# A minibinder for the fasciclin domain-containing protein of Oceaniferula marina

The target is the fasciclin domain-containing protein from *Oceaniferula marina*.

Target sequence: MNTTVKTACVTLFASSFITTASLAGGCGGSGGETAAHKNSAKQSTVMTASSTSNQQNLVSIAAGNKDFSTLVAAAKAAGLVEALSGDGPFTIFAPTNDAFAKLPEGTVESLLKPENKEKLTKILTYHVVPGKVMAADVKAGEAKTLEGSTLDIGVKEGTVTVDKAKVIKTDIVGSNGVIHVIDQVILP

Starting binder sequence: GKYDLEELVEELEEEDDEDADFIVSQYENMSSPKSLYIFLKIMYDIVKNERVKDIIKKMIEALS

Predicted starting complex, target first:
């Protein structure tokens, strides 16, 4: 009875990963000093650091940047974190916290209402362009967003605009795309 | 408001919650009370932990 060849892609290197867990806590005597923090789980995402290999996805980059706190929270509220953590590639035009503060009062509160969650999703996906578009590859014209509408991209003397927003920082590269920072929230 | 934001942040630090940890990490870096208010309103909507949600509500009241 032969093993099914269809499991050939099982490939043994995956089983080798599992033995790495046996190395945890090998620090003998030094482990004692961290006794109160043996199970300190906060940076136990250390495993994340070893698995990340220098490339974070766009959501992780945004979450680690103080300027995008509100954007990250809005993406969580819209349920887009998992989608934007996917394979992509994506180009995200990320408004800063100050960009959100420029919105008329009550706008964010309105978008958080359950009946407006779809609208929130549309606005956030309007900031996302499928594909990886680096600043050097940006051309003036229209770019189709994940929402389905188009962005109006302007390029003048090295300054990129997206609709009425100015791109203030470019080429924040992640594992699944690139982030460009904008100075105001764009609306479809 | 009636509440002290620093005390509320300390209460958030005591919660074992990812969203609470996120708020604590971002709190001191907000450029204005308006930016913080908007951030907290959004976080209030997404947080599932009732204790954390109550703390966020108090933080929002402290800003208003």
């Amino acid at each position: 009875m032969n093993t099914t060849v269809k499991t050939a892609c099982v490939t043994l290197f995956a089983s080798s990963f599992i033995t790495t867990a046996s190395l945890a806590g090998g620090c003998g005597g030094s482990g004692g000093e961290t006794a109160a923090h043996k199970n300190s789980a906060k940076q136990s995402t250390v495993m994340t650091a070893s698995s990340t290999s220098n490339q974070q996805n766009l959501v992780s980059i945004a979450a680690g940047n103080k300027d995008f706190s509100t954007l990250v929270a809005a993406a969580k509220a819209a349920g887009l974190v998992e989608a934007l953590s996917g394979d992509g590639p994506f180009t995200i035009f990320a408004p800063t916290n100050d960009a959100f503060a420029k919105l008329p009062e009550g706008t964010v509160e309105s978008l958080l209402k359950p009946e407006n969650k779809e609208k929130l999703t549309k606005i956030l996906t309007y900031h996302v362009v499928p594909g990886k578009v680096m600043a050097a590859d940006v051309k003036a014209g229209e770019a189709k967003t994940l929402e389905g509408s188009t962005l109006d991209i302007g390029v003048k003397e090295g300054t990129v605009t997206v609709d009425k927003a100015k791109v203030i920082k470019t080429d924040i590269v992640g594992s699944n795309g690139v982030i460009h920072v904008i100075d105001q929230v764009i609306l479809p | 408001g009636k509440y002290d934001l620093e005390e509320l942040v300390e209460e958030l630090e005591e919660e074992d919650d990812e969203d609470a940890d996120f708020i604590v990490s971002q709190y001191e870096n907000m450029s204005s009370p308006k930016s913080l208010y908007i951030f907290l309103k959004i976080m209030y909507d997404i947080v599932k932990n009732e204790r954390v949600k109550d703390i966020i509500k108090k933080m929002i009241e402290a800003l208003s």

All structures and outcomes here are computed, from predicted complexes assessed at their interface, rather than measured.

## The loop leading into helix 3

The first design puts phenylalanine in place of the binder's Met30 and glutamine in place of Ser35, and predicted affinity rises sharply. In the loop, Met30 rests against target Asn97, whereas the aromatic ring also reaches target Ser69. On helix 3, Ser35 only grazes the target, while the longer glutamine lies against target Asn97 and Asp98. It hydrogen-bonds to that aspartate, which binder Ser31 ceases to do. Binder Asn29 also gains a hydrogen bond to target Ser69. Fuller coverage of this polar patch probably helps, though neither mutation can be credited alone. Both are carried forward.

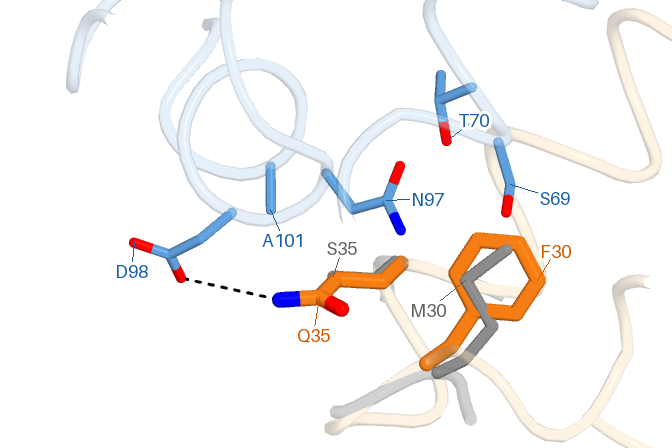
Phenylalanine in place of Met30 and glutamine in place of Ser35, with old side chains gray, new ones orange, and target Ser69, Thr70, Asn97, Asp98 and Ala101 blue. Throughout, dashed lines are the polar contacts of just the one model drawn; the text goes by what most predictions agree on, which may be fewer bonds.

With leucine in place of Phe30 and tyrosine in place of Asp45, the next design ranks worse than the best design so far. Leucine keeps the contact with target Asn97 but, like methionine, misses Ser69, suggesting that a broad ring spans the pair better. On helix 3, tyrosine retains aspartate's contact with target Leu112 and adds Ala77. Either mutation could be responsible, and neither is kept.

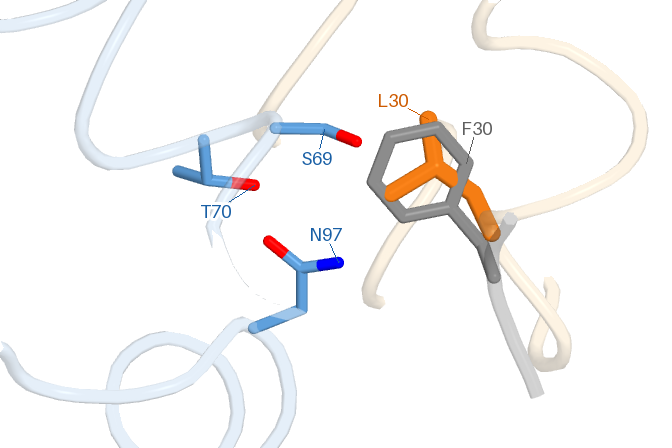
Leucine in place of Phe30, beside target Ser69, Thr70 and Asn97.

## Helices 1 and 3

Arginine in place of Glu10, on helix 1, has a positive predicted effect. Neither side chain touches the target consistently, so contacts do not explain the gain. Reversing the charge may ease repulsion within this very acidic helix. Arg10 joins the best design so far.

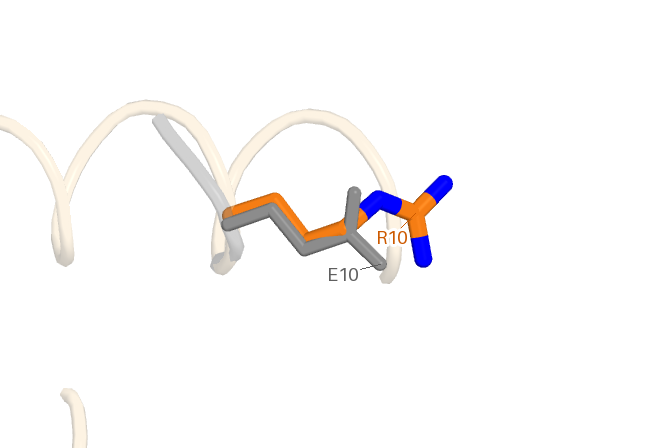
Arginine in place of Glu10, with no target residue near enough to draw.

Tyrosine in place of Asp45, now on its own, scores below the best design so far. Here the aspartate lies against target Leu112 and forms a salt bridge with target Lys117. Tyrosine keeps Leu112 and reaches target Ala77, but gives up the bridge. The added contact brings no net benefit, perhaps because a bulky ring fits poorly among its present neighbours. Asp45 stays.

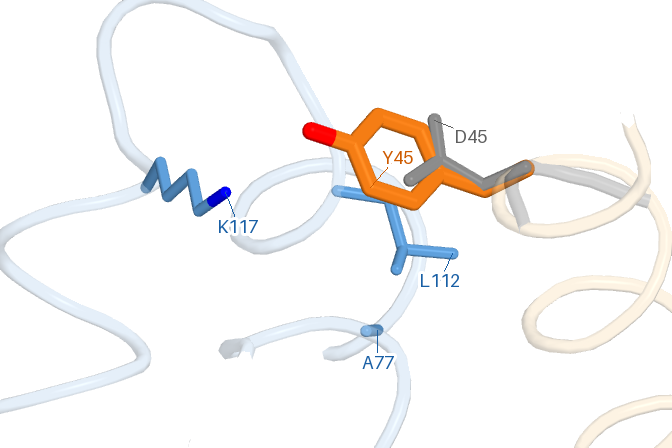
Tyrosine in place of Asp45, near target Ala77, Leu112 and Lys117.

A design with alanine in place of Phe39 is predicted to bind far worse. From helix 3, the phenylalanine covers target Ser69 and Ala73, whose small side chains leave room for a large ring. With alanine, the binder cannot be placed reliably on the target. A methyl group presumably leaves that space unfilled, and Phe39 is retained.

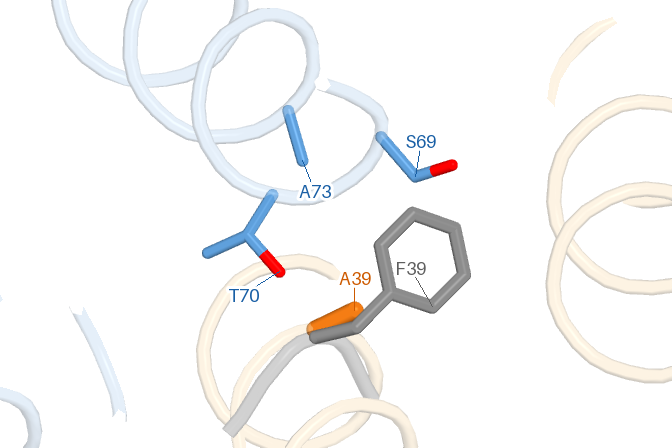
Alanine in place of Phe39, overlaid on the earlier design's pose beside target Ser69, Thr70 and Ala73.

## Helix 2 and the far end of helix 3

With proline in place of Asp19, predicted affinity falls. The aspartate, on helix 2, only brushes target Lys76 at this stage, and proline makes no lasting contact, although binder Ile38 picks up target Phe100. Since little contact is lost, a likelier cause is that proline, which lacks a backbone amide hydrogen, disturbs the helix. The mutation is dropped.

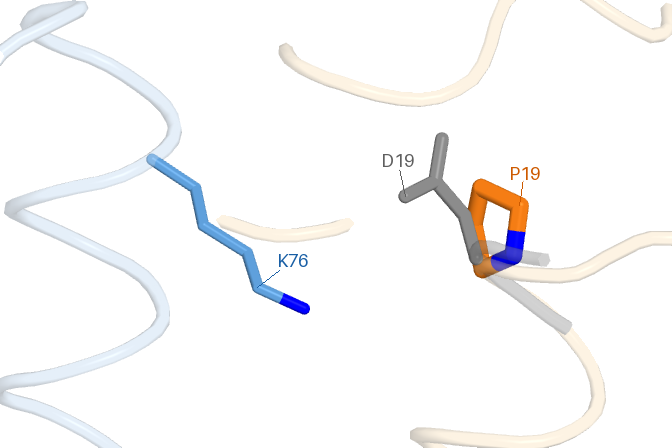
Proline in place of Asp19, near target Lys76.

Methionine in place of Phe22 and aspartate in place of Gln26, both on helix 2, give a design that ranks worse. Phe22 lies against target Val72 and Lys76, while methionine keeps Val72 and trades Lys76 for Ser69 and Ala73. Aspartate, like glutamine, touches and hydrogen-bonds to target Ser69.

Nearby, binder Asn29 moves its hydrogen bond from target Ser69 to the backbone of target Lys66, the backbone of binder Ser25 bonds to that lysine, and binder Asp19 forms a salt bridge with target Lys76. These new polar contacts apparently fail to make up for the original fit. The two mutations' effects cannot be separated, and both are discarded.

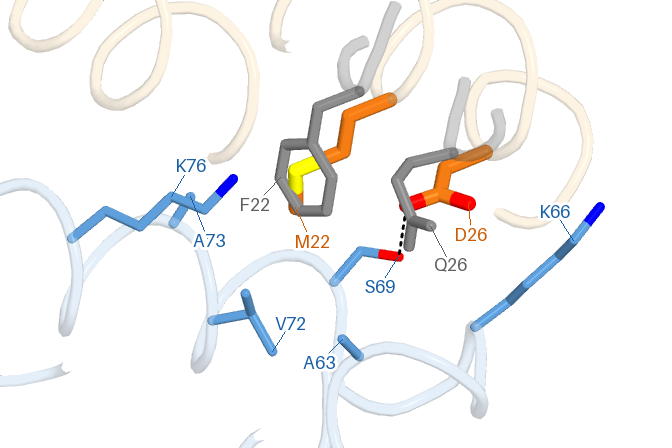
Methionine in place of Phe22 and aspartate in place of Gln26, with target Ala63, Lys66, Ser69, Val72, Ala73 and Lys76.

Asparagine in place of Asp45, together with proline in place of Glu50, leaves predicted affinity essentially unchanged. Asparagine loses the salt bridge to target Lys117 but stays against target Leu112 and hydrogen-bonds to its backbone, so one polar interaction may substitute for another. Position 50, on helix 4, has no regular target contact in either form. Neither mutation is adopted.

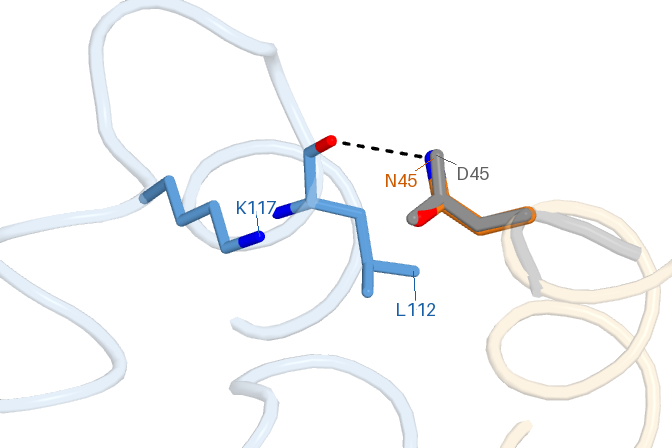
Asparagine in place of Asp45, beside target Leu112 and Lys117.

The next design carries phenylalanine in place of Gln26 and arginine in place of Asn29, and the predicted effect is strongly negative. Both original residues hydrogen-bond to target Ser69, and Asn29, in the loop, also leans on target Lys66. The prediction offers no trustworthy arrangement from which to read new contacts. A phenyl ring cannot replace an amide's hydrogen bonding, and arginine brings positive charge near a lysine, so either could be at fault. Gln26 and Asn29 remain.

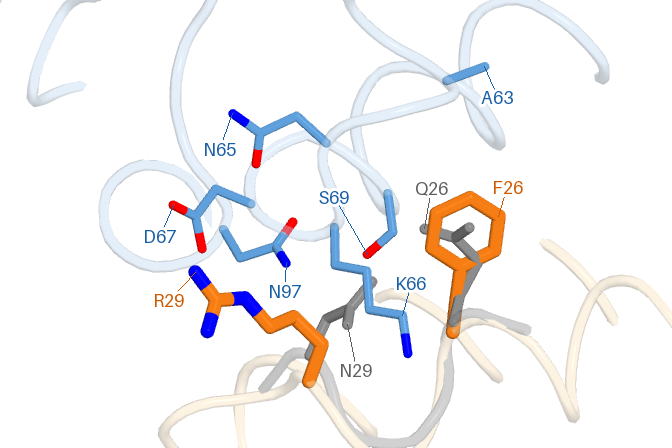
Phenylalanine in place of Gln26 and arginine in place of Asn29, among target residues including Ala63, Lys66, Ser69 and Asn97.

With serine in place of Gly1 and valine in place of Ile46, the design is predicted to bind better. Position 1 makes no consistent target contact before or after. On helix 3, Ile46 touches target Ala73, Lys76 and Ala77, and the smaller valine lets go of Ala73. Meanwhile, binder Asp19 gains a salt bridge to target Lys76. A shorter side chain may let this edge settle more comfortably, although valine is not tested alone. Both mutations are carried forward.

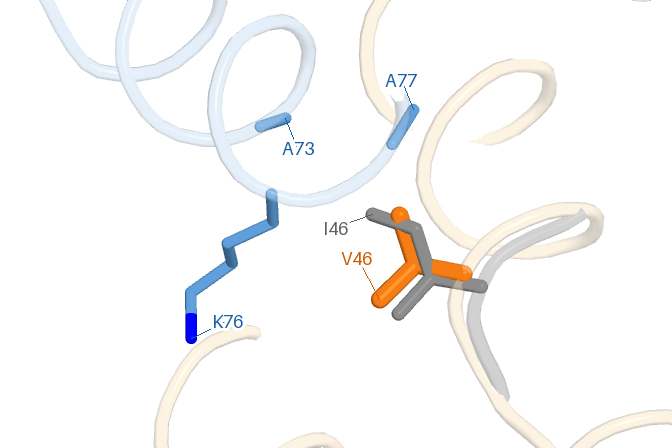
Valine in place of Ile46, beside target Ala73, Lys76 and Ala77.

Tyrosine in place of Asp45, this time with glutamate in place of Lys57, scores about level with the best design so far. Tyrosine again keeps target Leu112 and forfeits the bridge to Lys117, but now does not rest on Ala77. Position 57, on helix 4, has no persistent target contact either way. The neighbouring Val46 may accommodate the ring better, or Glu57 may offset a cost; the contacts do not settle which. Neither mutation is kept.

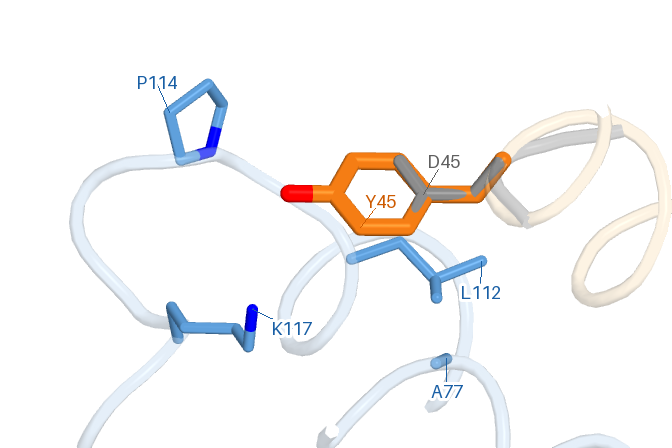
Tyrosine in place of Asp45, near target Ala77, Leu112, Pro114 and Lys117.

## The loops and their flanking helices

Lysine in place of Ser31 makes no appreciable difference to the ranking. This loop serine lost its hydrogen bond to target Asp98 in the first design, and neither it nor lysine now engages the target steadily, which probably explains the tolerance. Ser31 stays.

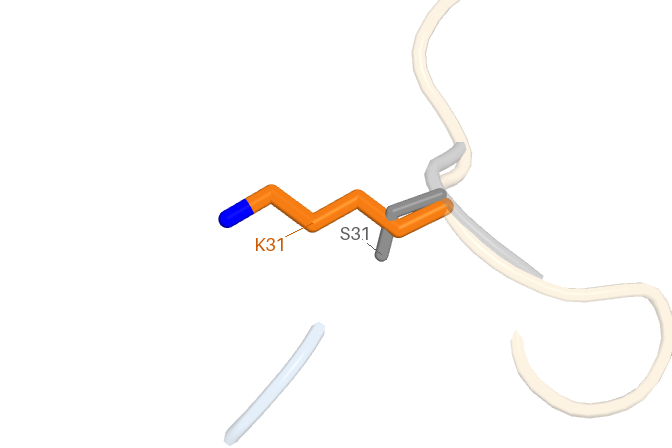
Lysine in place of Ser31, with no target residue close enough to show.

With glutamine in place of Asn29 and methionine in place of Lys34, predicted affinity falls steeply. Asn29 touches target Lys66 and hydrogen-bonds to Ser69, while Lys34, on helix 3, lies against target Ala101 and bonds to its backbone. The new design has no dependable binding pose. Glutamine's extra methylene may misplace the amide, and methionine's side chain cannot donate a hydrogen bond, but their shares of the loss are unknown. Both are set aside.

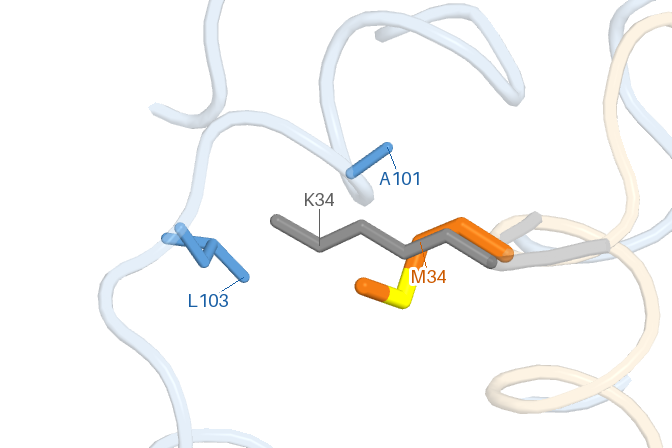
Methionine in place of Lys34, overlaid on the earlier design's pose near target Ala101 and Leu103.

A design with proline in place of Asp16 and glutamate in place of Lys57 ranks about the same as the best design so far. Neither position holds a contact with the target, before or after. Position 16 lies in a loop, which may accept proline more readily than helical position 19 does. The mutations are not carried forward.

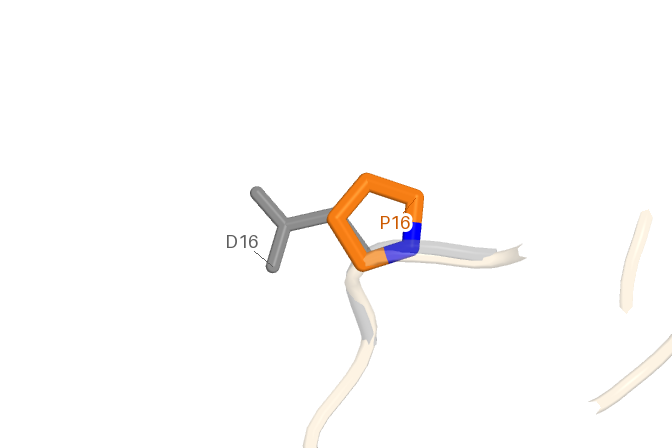
Proline in place of Asp16, with the old binder overlaid on the new pose and no target residue near enough to draw.

Glutamate in place of both Gln26 and Phe39 scores far below the best design so far. Gln26 at this stage hydrogen-bonds to target Ser69 and the backbone of Ala63, while Phe39 covers target Ser69 and Ala73. The altered binder's placement is too uncertain to give contacts. Glutamate lacks glutamine's side-chain donor, and at position 39 it would probably bury a charge. The result resembles that of alanine at 39, though position 26 may contribute too. Neither mutation is retained.

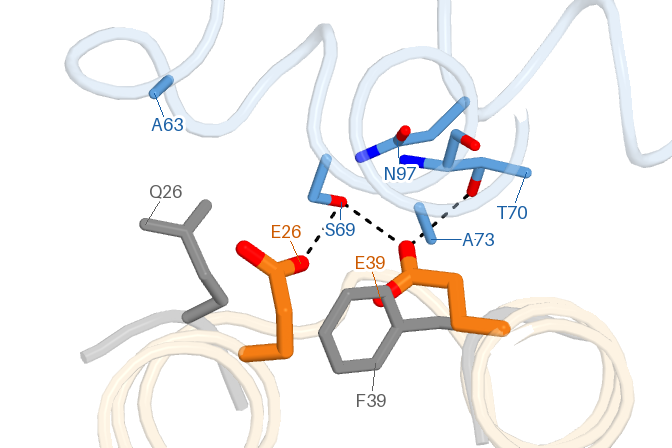
Glutamate in place of Gln26 and Phe39, with target Ala63, Ser69, Thr70, Ala73 and Asn97.

## The whole interface

The best design overall carries Ser1, Arg10, Phe30, Gln35 and Val46. It ranks far better than the starting binder, and its interface is predicted with confidence.

Final binder sequence: SKYDLEELVRELEEEDDEDADFIVSQYENFSSPKQLYIFLKIMYDVVKNERVKDIIKKMIEALS

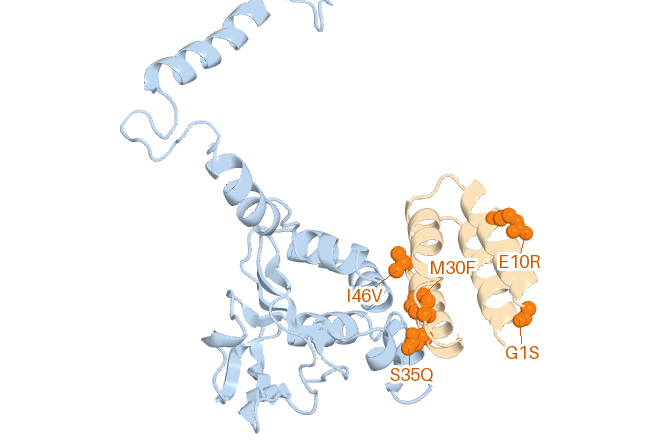
The final complex, with the target pale blue, the binder pale orange and side chains that differ from the start as orange spheres.

The predictions favor a hydrophobic face on binder helix 3, with a large ring at position 39 over target Ser69 and Ala73. Binder Ile38, Ile42 and Met43, never varied here, extend that face across target Ala73, Ala74, Ala101, Val108 and Leu112. Around it, the best-ranked combination has phenylalanine at 22 and 30 and a compact valine at 46.

At the rim, the predictions favor hydrogen-bonding side chains of suitable length: binder Gln26 and Asn29 at target Ser69, Gln35 at target Asp98, and Lys34 at the backbone of target Ala101. Binder Asp19 and Asp45 pair with target Lys76 and Lys117, although the latter bridge appears replaceable. Away from the interface, arginine is preferred to glutamate at 10.

The predictions disfavor removing the ring at 39 and placing proline at 19, and tyrosine at 45 brings no gain. Every design that alters position 22, 26, 29 or 34 also ranks worse, though each of these is changed only alongside another mutation.